# Substitutions in a minibinder for 3-deoxy-manno-octulosonate cytidylyltransferase

The target is 3-deoxy-manno-octulosonate cytidylyltransferase from Caproicibacter.

Target sequence: MPVLPYLAIVQARMGSSRLPGKVMADLCSKPIVWHVIERLRLSERVGGIVVAIPTGARDDVLSAYLHEIGAEVFRGSETDVLSRFCQASRAHPSHAIVRVTADNPLFDPKVLDETVKYFEKGGYRYARTEGFPLGVGAEVFTASLLEEANGRAITPYEREHVTPYMYTSQESRGAYNCGKNRSRIRFTVDTEEDLLFMRKIYGHFFRGVHNFFLDDILAYLGEEI

Starting binder: MKKILPDELVSKSEVRVLRKFLKKILKRDGIDKNIDDMTYSELWELYEELREENGNKPFKDLF

Backbone model:
Amino acid sequence: MPVLPYLAIVQARMGSSRLPGKVMADLCSKPIVWHVIERLRLSERVGGIVVAIPTGARDDVLSAYLHEIGAEVFRGSETDVLSRFCQASRAHPSHAIVRVTADNPLFDPKVLDETVKYFEKGGYRYARTEGFPLGVGAEVFTASLLEEANGRAITPYEREHVTPYMYTSQESRGAYNCGKNRSRIRFTVDTEEDLLFMRKIYGHFFRGVHNFFLDDILAYLGEEI
Amino acid sequence: MKKILPDELVSKSEVRVLRKFLKKILKRDGIDKNIDDMTYSELWELYEELREENGNKPFKDLF
Repeated sequence: MPVLPYLAIVQARMGSSRLPGKVMADLCSKPIVWHVIERLRLSERVGGIVVAIPTGARDDVLSAYLHEIGAEVFRGSETDVLSRFCQASRAHPSHAIVRVTADNPLFDPKVLDETVKYFEKGGYRYARTEGFPLGVGAEVFTASLLEEANGRAITPYEREHVTPYMYTSQESRGAYNCGKNRSRIRFTVDTEEDLLFMRKIYGHFFRGVHNFFLDDILAYLGEEI
Repeated sequence: MKKILPDELVSKSEVRVLRKFLKKILKRDGIDKNIDDMTYSELWELYEELREENGNKPFKDLF
């Protein structure tokens, strides 16, 4: 099996407390999860993409959709998301993992690529995008740290959220940012209001291709670049 | 309280895939039911019923 430098694992499921099934909500005639995958394909650093979903029957339809569009799918535990990530990583060997969640349709592949470059240059085991709008960036960590976390994380919180052990166990963790703190801006989709806001942005920019990125979006919203 | 997206928010892709999936289940089980005009909410209710009858186990034979 070839070993990829970077594997993106997209975390997705039909279960959501505030907007059930949101990963399949309509956004300009495509579901949100489709947009996340398509934006990830624009990354110059990610060598493969796997969508990690639960094995339960609730997610069978999501699995069928992902198969239909040619996405690589891994199915695992609904609640032990850390285990699901670790097993997906084993099935698709790589040196490092990029974690993306499927509720981020304005995920920015350029910001991701810069986060990866920062991760490499600093020799980190764990790094994340910081200071950008929520939902724009990603977390990056070595496959070995993922294995370590899977073996050592104990609490349900650590298992559900994948990276808490990784973040807290590293004395020297990376934080890529651009010098301006824009984390008050939120591009995640968690509620119906978030979806309607996202539809406004996408209605302005999306014409069948993903050719708009963070700076375009900030300018549209009247935010200083 | 609702477990699914409202009909007005769901992707047409989800509705189409759910309908296709249900048609395969109905054929496997020998159920003669026309679902072409069902809404997303109606399709999902049918899916939950069939899923429960299947013991909430995967429909692995359907791909």

All structures here are computer models, and their effects on binding are predicted rather than measured.

## I4V

The template, meaning the best design so far, is initially the starting binder. Its loop residue Ile4 grazes target Pro20. With I4V, would you predict a stronger or weaker binder?

Neither; the prediction is comparable to before. Valine grazes the same proline, so isoleucine's extra carbon seems to contribute little.

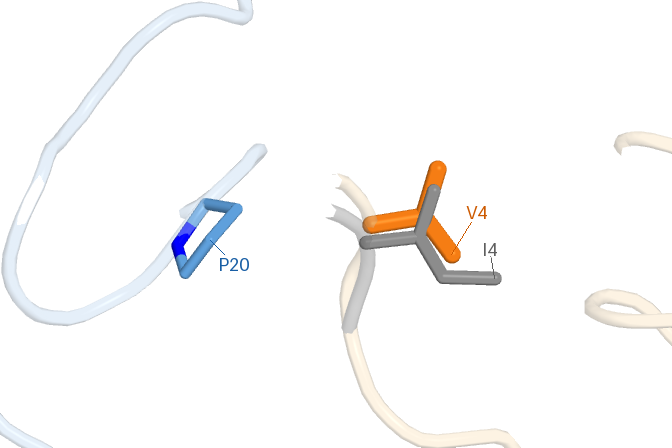
I4V near target Pro20, with the old side chain gray, the new one orange and target residues blue. The close-ups each come from a single predicted structure, whose polar contacts are dashed; a bond that most other predictions lack is treated as absent in the text.

## V10M

Binder loop residue Val10 lightly contacts target Met24 and Asp26. Could V10M weaken the interaction?

Yes, it is predicted to weaken it greatly. The variant cannot be placed reliably on the target. A long, flexible methionine may disturb the neighboring binder residues Leu9 and Ser11, which make backbone hydrogen bonds to the target.

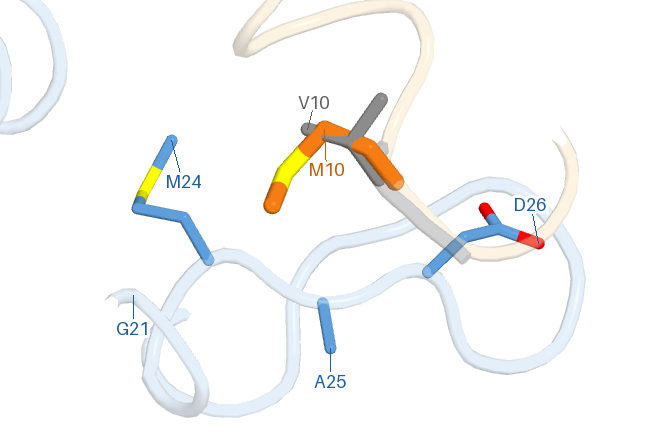
V10M beside target Gly21, Met24, Ala25 and Asp26.

## F59L

Phe59, in the binder's C-terminal loop, brushes target Asp60. Would you estimate that F59L strengthens, weakens or preserves binding?

It weakens binding, by this estimate. Leucine still brushes Asp60, and binder Leu5 gains contact with target Pro20, so the contacts do not explain the decline.

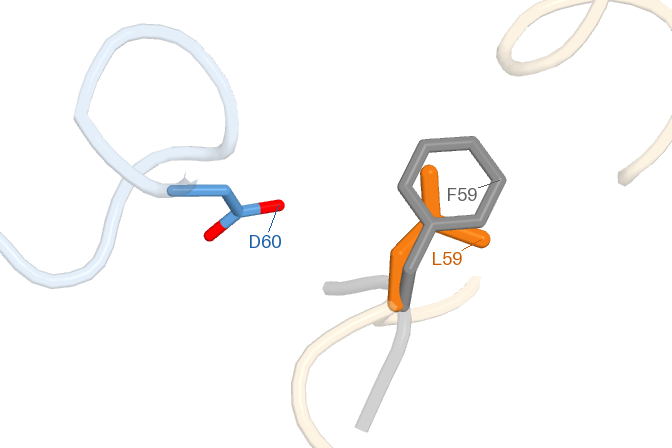
F59L near target Asp60.

## R16Q

Arg16, on the binder's first helix, forms a salt bridge with target Glu68. Suppose someone swapped in R16Q. Would that be an upgrade for binding?

No, a predicted downgrade. No dependable bound arrangement emerges. Glutamine is shorter and neutral, so losing the charge pairing is a plausible cause.

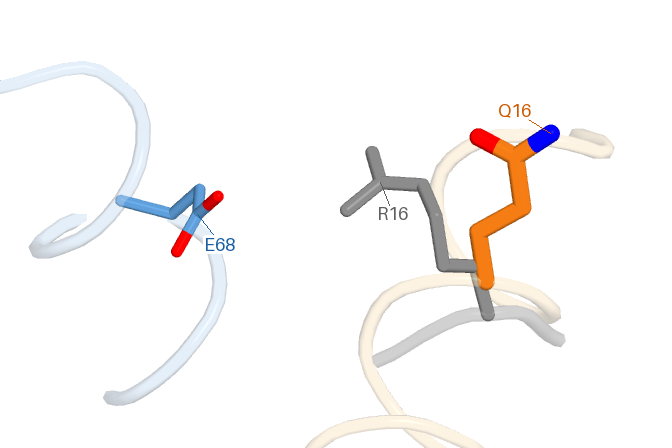
R16Q opposite target Glu68.

## S11T

Binder Ser11, just before the first helix, makes a backbone-to-backbone hydrogen bond with target Met24 and rests against target Asp26 and Pro31. Could S11T give a tighter hold?

No, the predicted hold is much looser, and the binder's position becomes uncertain. Threonine keeps the hydroxyl but adds a methyl group, for which this close-fitting spot may have no room.

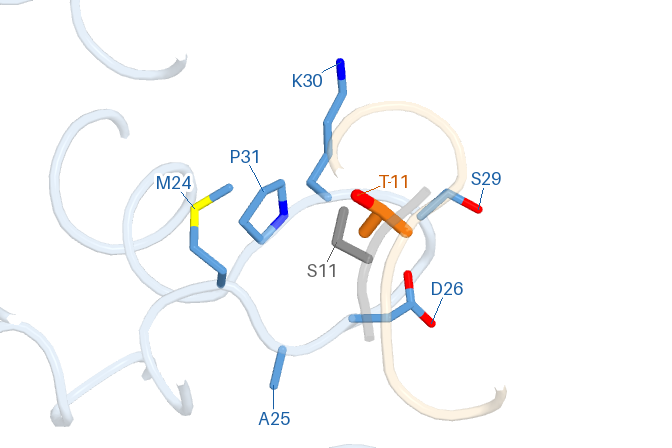
S11T among target Met24, Ala25, Asp26 and Pro31.

## K2R

Lys2, in the binder's N-terminal loop, only skims target Pro20. Relative to the template, would K2R be expected to raise or lower binding?

Neither; predicted binding is about unchanged. Arginine keeps the positive charge but finds no lasting partner, suggesting that the original contact matters little.

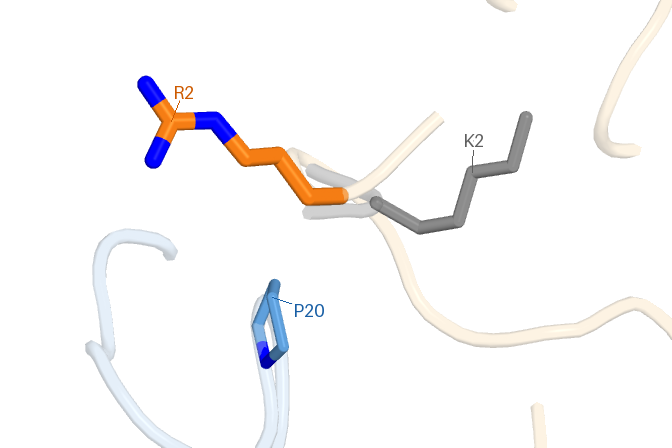
K2R near target Pro20.

## L5I

Binder loop residue Leu5 nestles against target Leu19, Gly21 and Ala25, and its backbone hydrogen-bonds to that of target Pro20. Would L5I make a stronger or weaker binder?

Much weaker, by prediction, with no trustworthy model of the complex. Isoleucine is the same size as leucine but branches next to the backbone, which could spoil both the fit and the hydrogen bond.

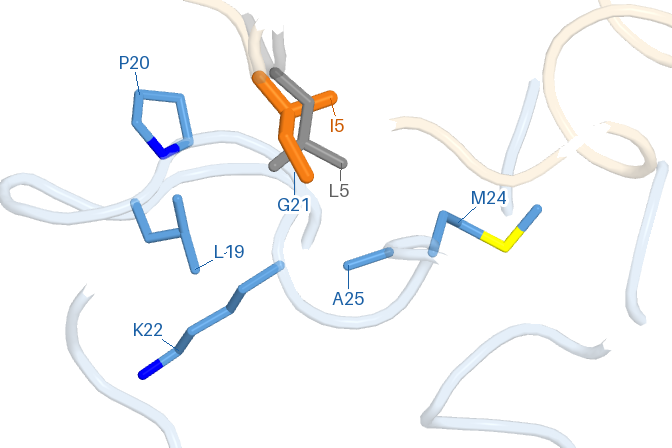
L5I beside target Leu19, Pro20, Gly21 and Ala25.

## V10L

The template's Val10 sits at the fringe of target Met24 and Asp26. Could V10L weaken the interaction?

Unlikely; it is predicted to stay similar. Leucine makes no consistent target contact. Binder Leu5 loses its backbone bond to target Pro20 and its contacts with Gly21 and Ala25, leaning on Pro20 instead. Meanwhile, binder Ser11 gains a hydrogen bond to the target's Met24 backbone, and binder Glu14 meets target Met14. These shifts may cancel out. Since leucine is tolerated, bulk alone cannot explain methionine's result.

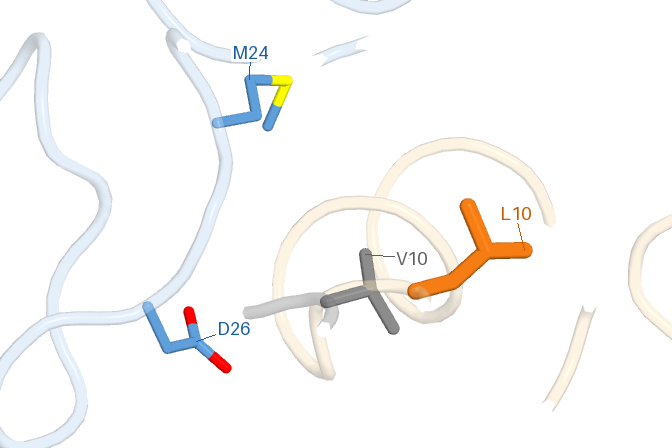
V10L near target Met24 and Asp26.

## K2Q

Binder Lys2 has only its glancing contact with target Pro20. What is your best estimate: does K2Q strengthen, weaken or preserve binding?

It preserves binding, by this estimate. Glutamine lies against target Arg58, and binder Leu5 gains contact with target Pro20, without a clear benefit. Position 2 apparently does not need a charge.

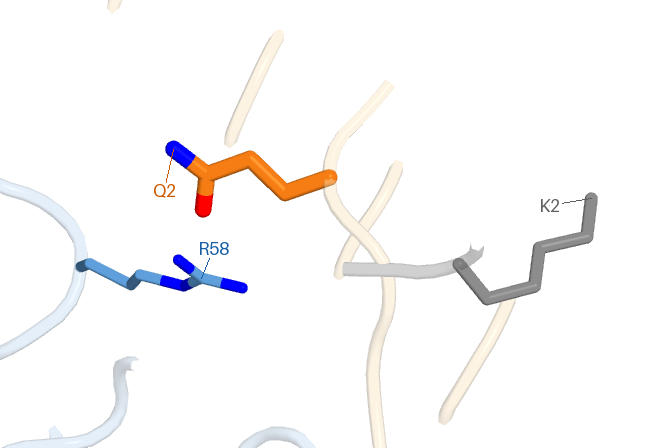
K2Q near target Arg58, with the old binder overlaid on the new pose.

## F63T

Phe63, the binder's last residue, has no persistent contact with the target. Would swapping in F63T be an upgrade for binding?

No, the prediction is more of a wash. The small, polar threonine also stays unengaged, probably explaining the indifference. Elsewhere, binder Arg51 gains a salt bridge with target Asp60 and binder Leu5 meets target Pro20, while binder Tyr47 loses its hydrogen bond to the target's Ala57 backbone.

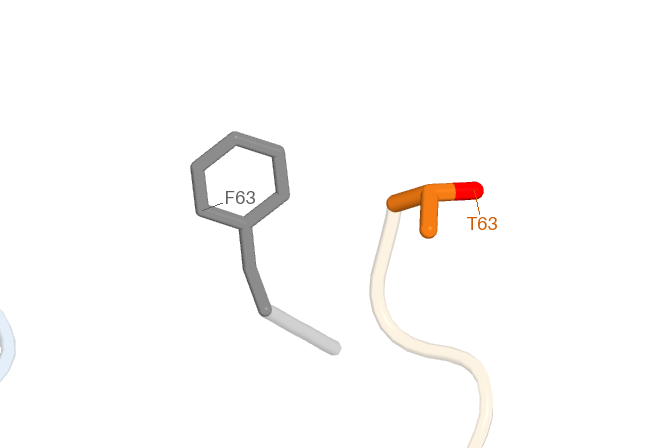
F63T, with the old binder overlaid on the new pose and no target residue close enough to draw.

## F21L

Phe21, on the binder's first helix, presses against target Asp60 and Val61. Could F21L give a tighter hold?

Yes, a tighter hold is predicted. Leucine stays against Asp60, while target Val61 now meets binder Glu14. Binder Trp44 reaches target Arg58, and binder Ser11 adds a hydrogen bond to the target's Met24 backbone. Replacing the rigid ring with a smaller hydrophobic group may let the binder's helices settle more snugly. F21L is carried into the template.

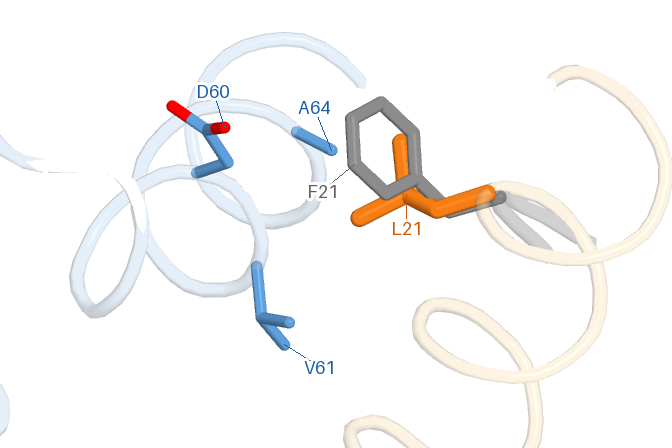
F21L beside target Asp60, Val61 and Ala64.

## K2R on the F21L template

In this template, binder Lys2 grazes target Arg58. Would K2R now be expected to raise or lower binding?

Neither; again the prediction hardly moves, and arginine finds no stable partner. Target Arg58 loses its hydrogen bond to the binder's Lys3 backbone and its contact with binder Trp44. The binder's Phe59 backbone gains a bond to target Asp60, perhaps compensating. Lys2 stays.

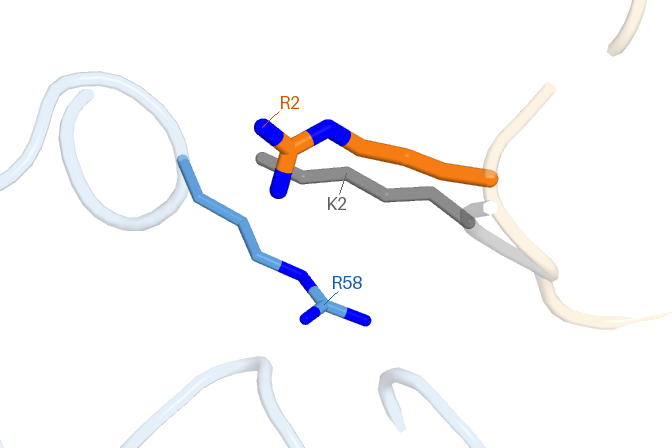
K2R near target Arg58.

## F63I

The binder's terminal Phe63 now brushes target Asp60. If F63I were made, would you expect a stronger or weaker binder?

Stronger, by prediction. Isoleucine settles against Asp60, Ser63 and Ala64 on a target helix, although binder Glu14 loses contact with target Val61. A compact hydrophobic side chain seems to suit this patch better than a broad ring. Threonine may have been too small or polar, but it was tried on an earlier template. F63I joins the template.

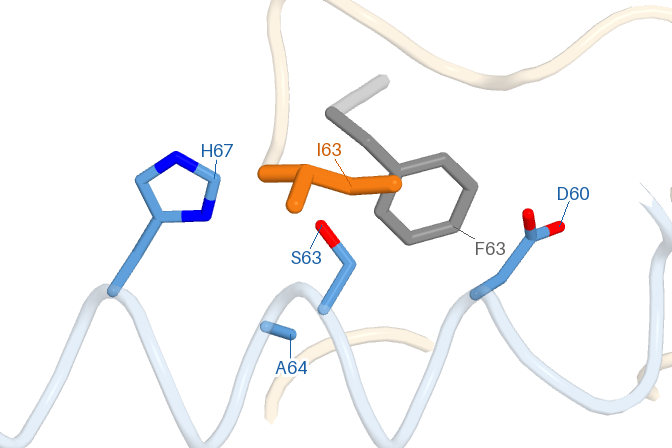
F63I beside target Asp60, Ser63, Ala64 and His67.

## L18F

Leu18, on the binder's first helix, rests on target Val61. Could L18F weaken the interaction?

Yes, it is predicted to weaken it. Phenylalanine still meets Val61, but binder Ser13 loses target Pro31 and Tyr65. Binder Ser11 trades its added bond to the target's Met24 backbone for one to Asp26, and binder Val17 gains contact with target Glu68. The larger ring may nudge the helix out of position.

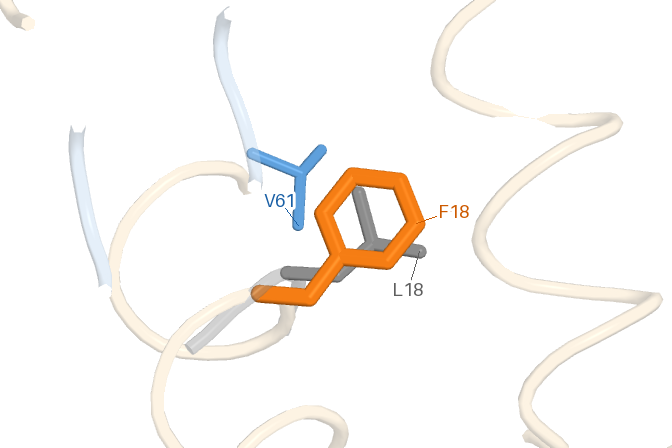
L18F against target Val61.

## R51V

Arg51, on the binder's second helix, hydrogen-bonds to the target's Thr55 backbone, lies against target Ala57 and Asp60, and forms a salt bridge with Asp60. Would you estimate that R51V strengthens, weakens or preserves binding?

It strengthens binding, by this estimate. Valine keeps only the Ala57 contact. Binder Tyr47 gains a hydrogen bond to the target's Ala57 backbone while no longer leaning on Asp60, which binder Leu21 now contacts. The gain comes despite binder Glu8 approaching the like-charged target Glu192. A small hydrophobic group may fit Ala57 better and leave room for Tyr47, whereas a flexible, probably exposed salt bridge may be worth little. R51V is kept.

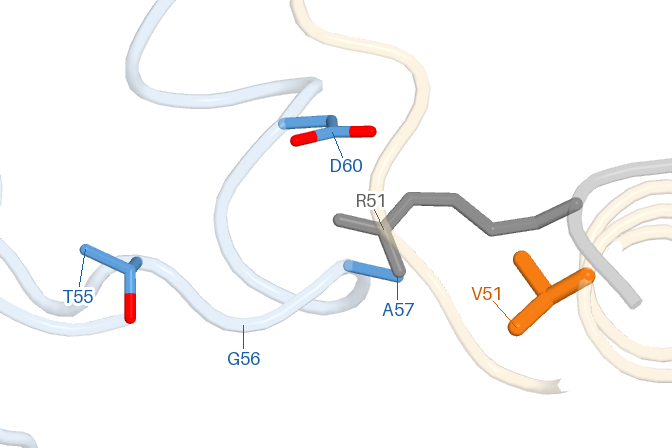
R51V beside target Thr55, Gly56, Ala57 and Asp60.

## The resulting design

The best design overall carries F21L+R51V+F63I. It is predicted to bind far better than the starting binder, and its interface is modelled with confidence.

Final binder: MKKILPDELVSKSEVRVLRKLLKKILKRDGIDKNIDDMTYSELWELYEELVEENGNKPFKDLI

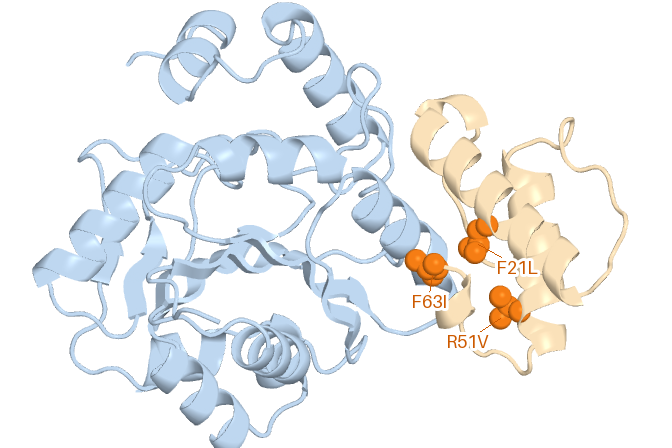
The final complex, with the target pale blue, the binder pale orange and side chains that differ from the start as orange spheres.

## What this target wants from a binder

The predictions favor a closely fitted N-terminal loop, in which binder Leu5, Leu9 and Ser11 make backbone hydrogen bonds to target Pro20, Asp26 and Met24, respectively. Keep leucine at binder position 5 and serine at 11, where even conservative changes branching near the backbone fare badly. Valine or leucine serves at 10, but avoid methionine.

Along the binder's first helix, the predictions favor Arg16's positive charge opposite target Glu68, which binder Lys20 also pairs with in the final model. Binder Val17, never varied, covers target Val61, Ala64 and Tyr65.

Across target Ala57 to Ala64, compact aliphatic side chains are favored: leucine at binder positions 18 and 21, valine at 51 and isoleucine at 63. Avoid phenylalanine at 18, 21 and 63, but retain it at 59. Binder Trp44 and Tyr47, also untested, supply aromatic contacts here, with Tyr47 hydrogen-bonding to target Asp60 and the Ala57 backbone. Binder positions 2 and 4 tolerate the substitutions tried but offer no predicted gain.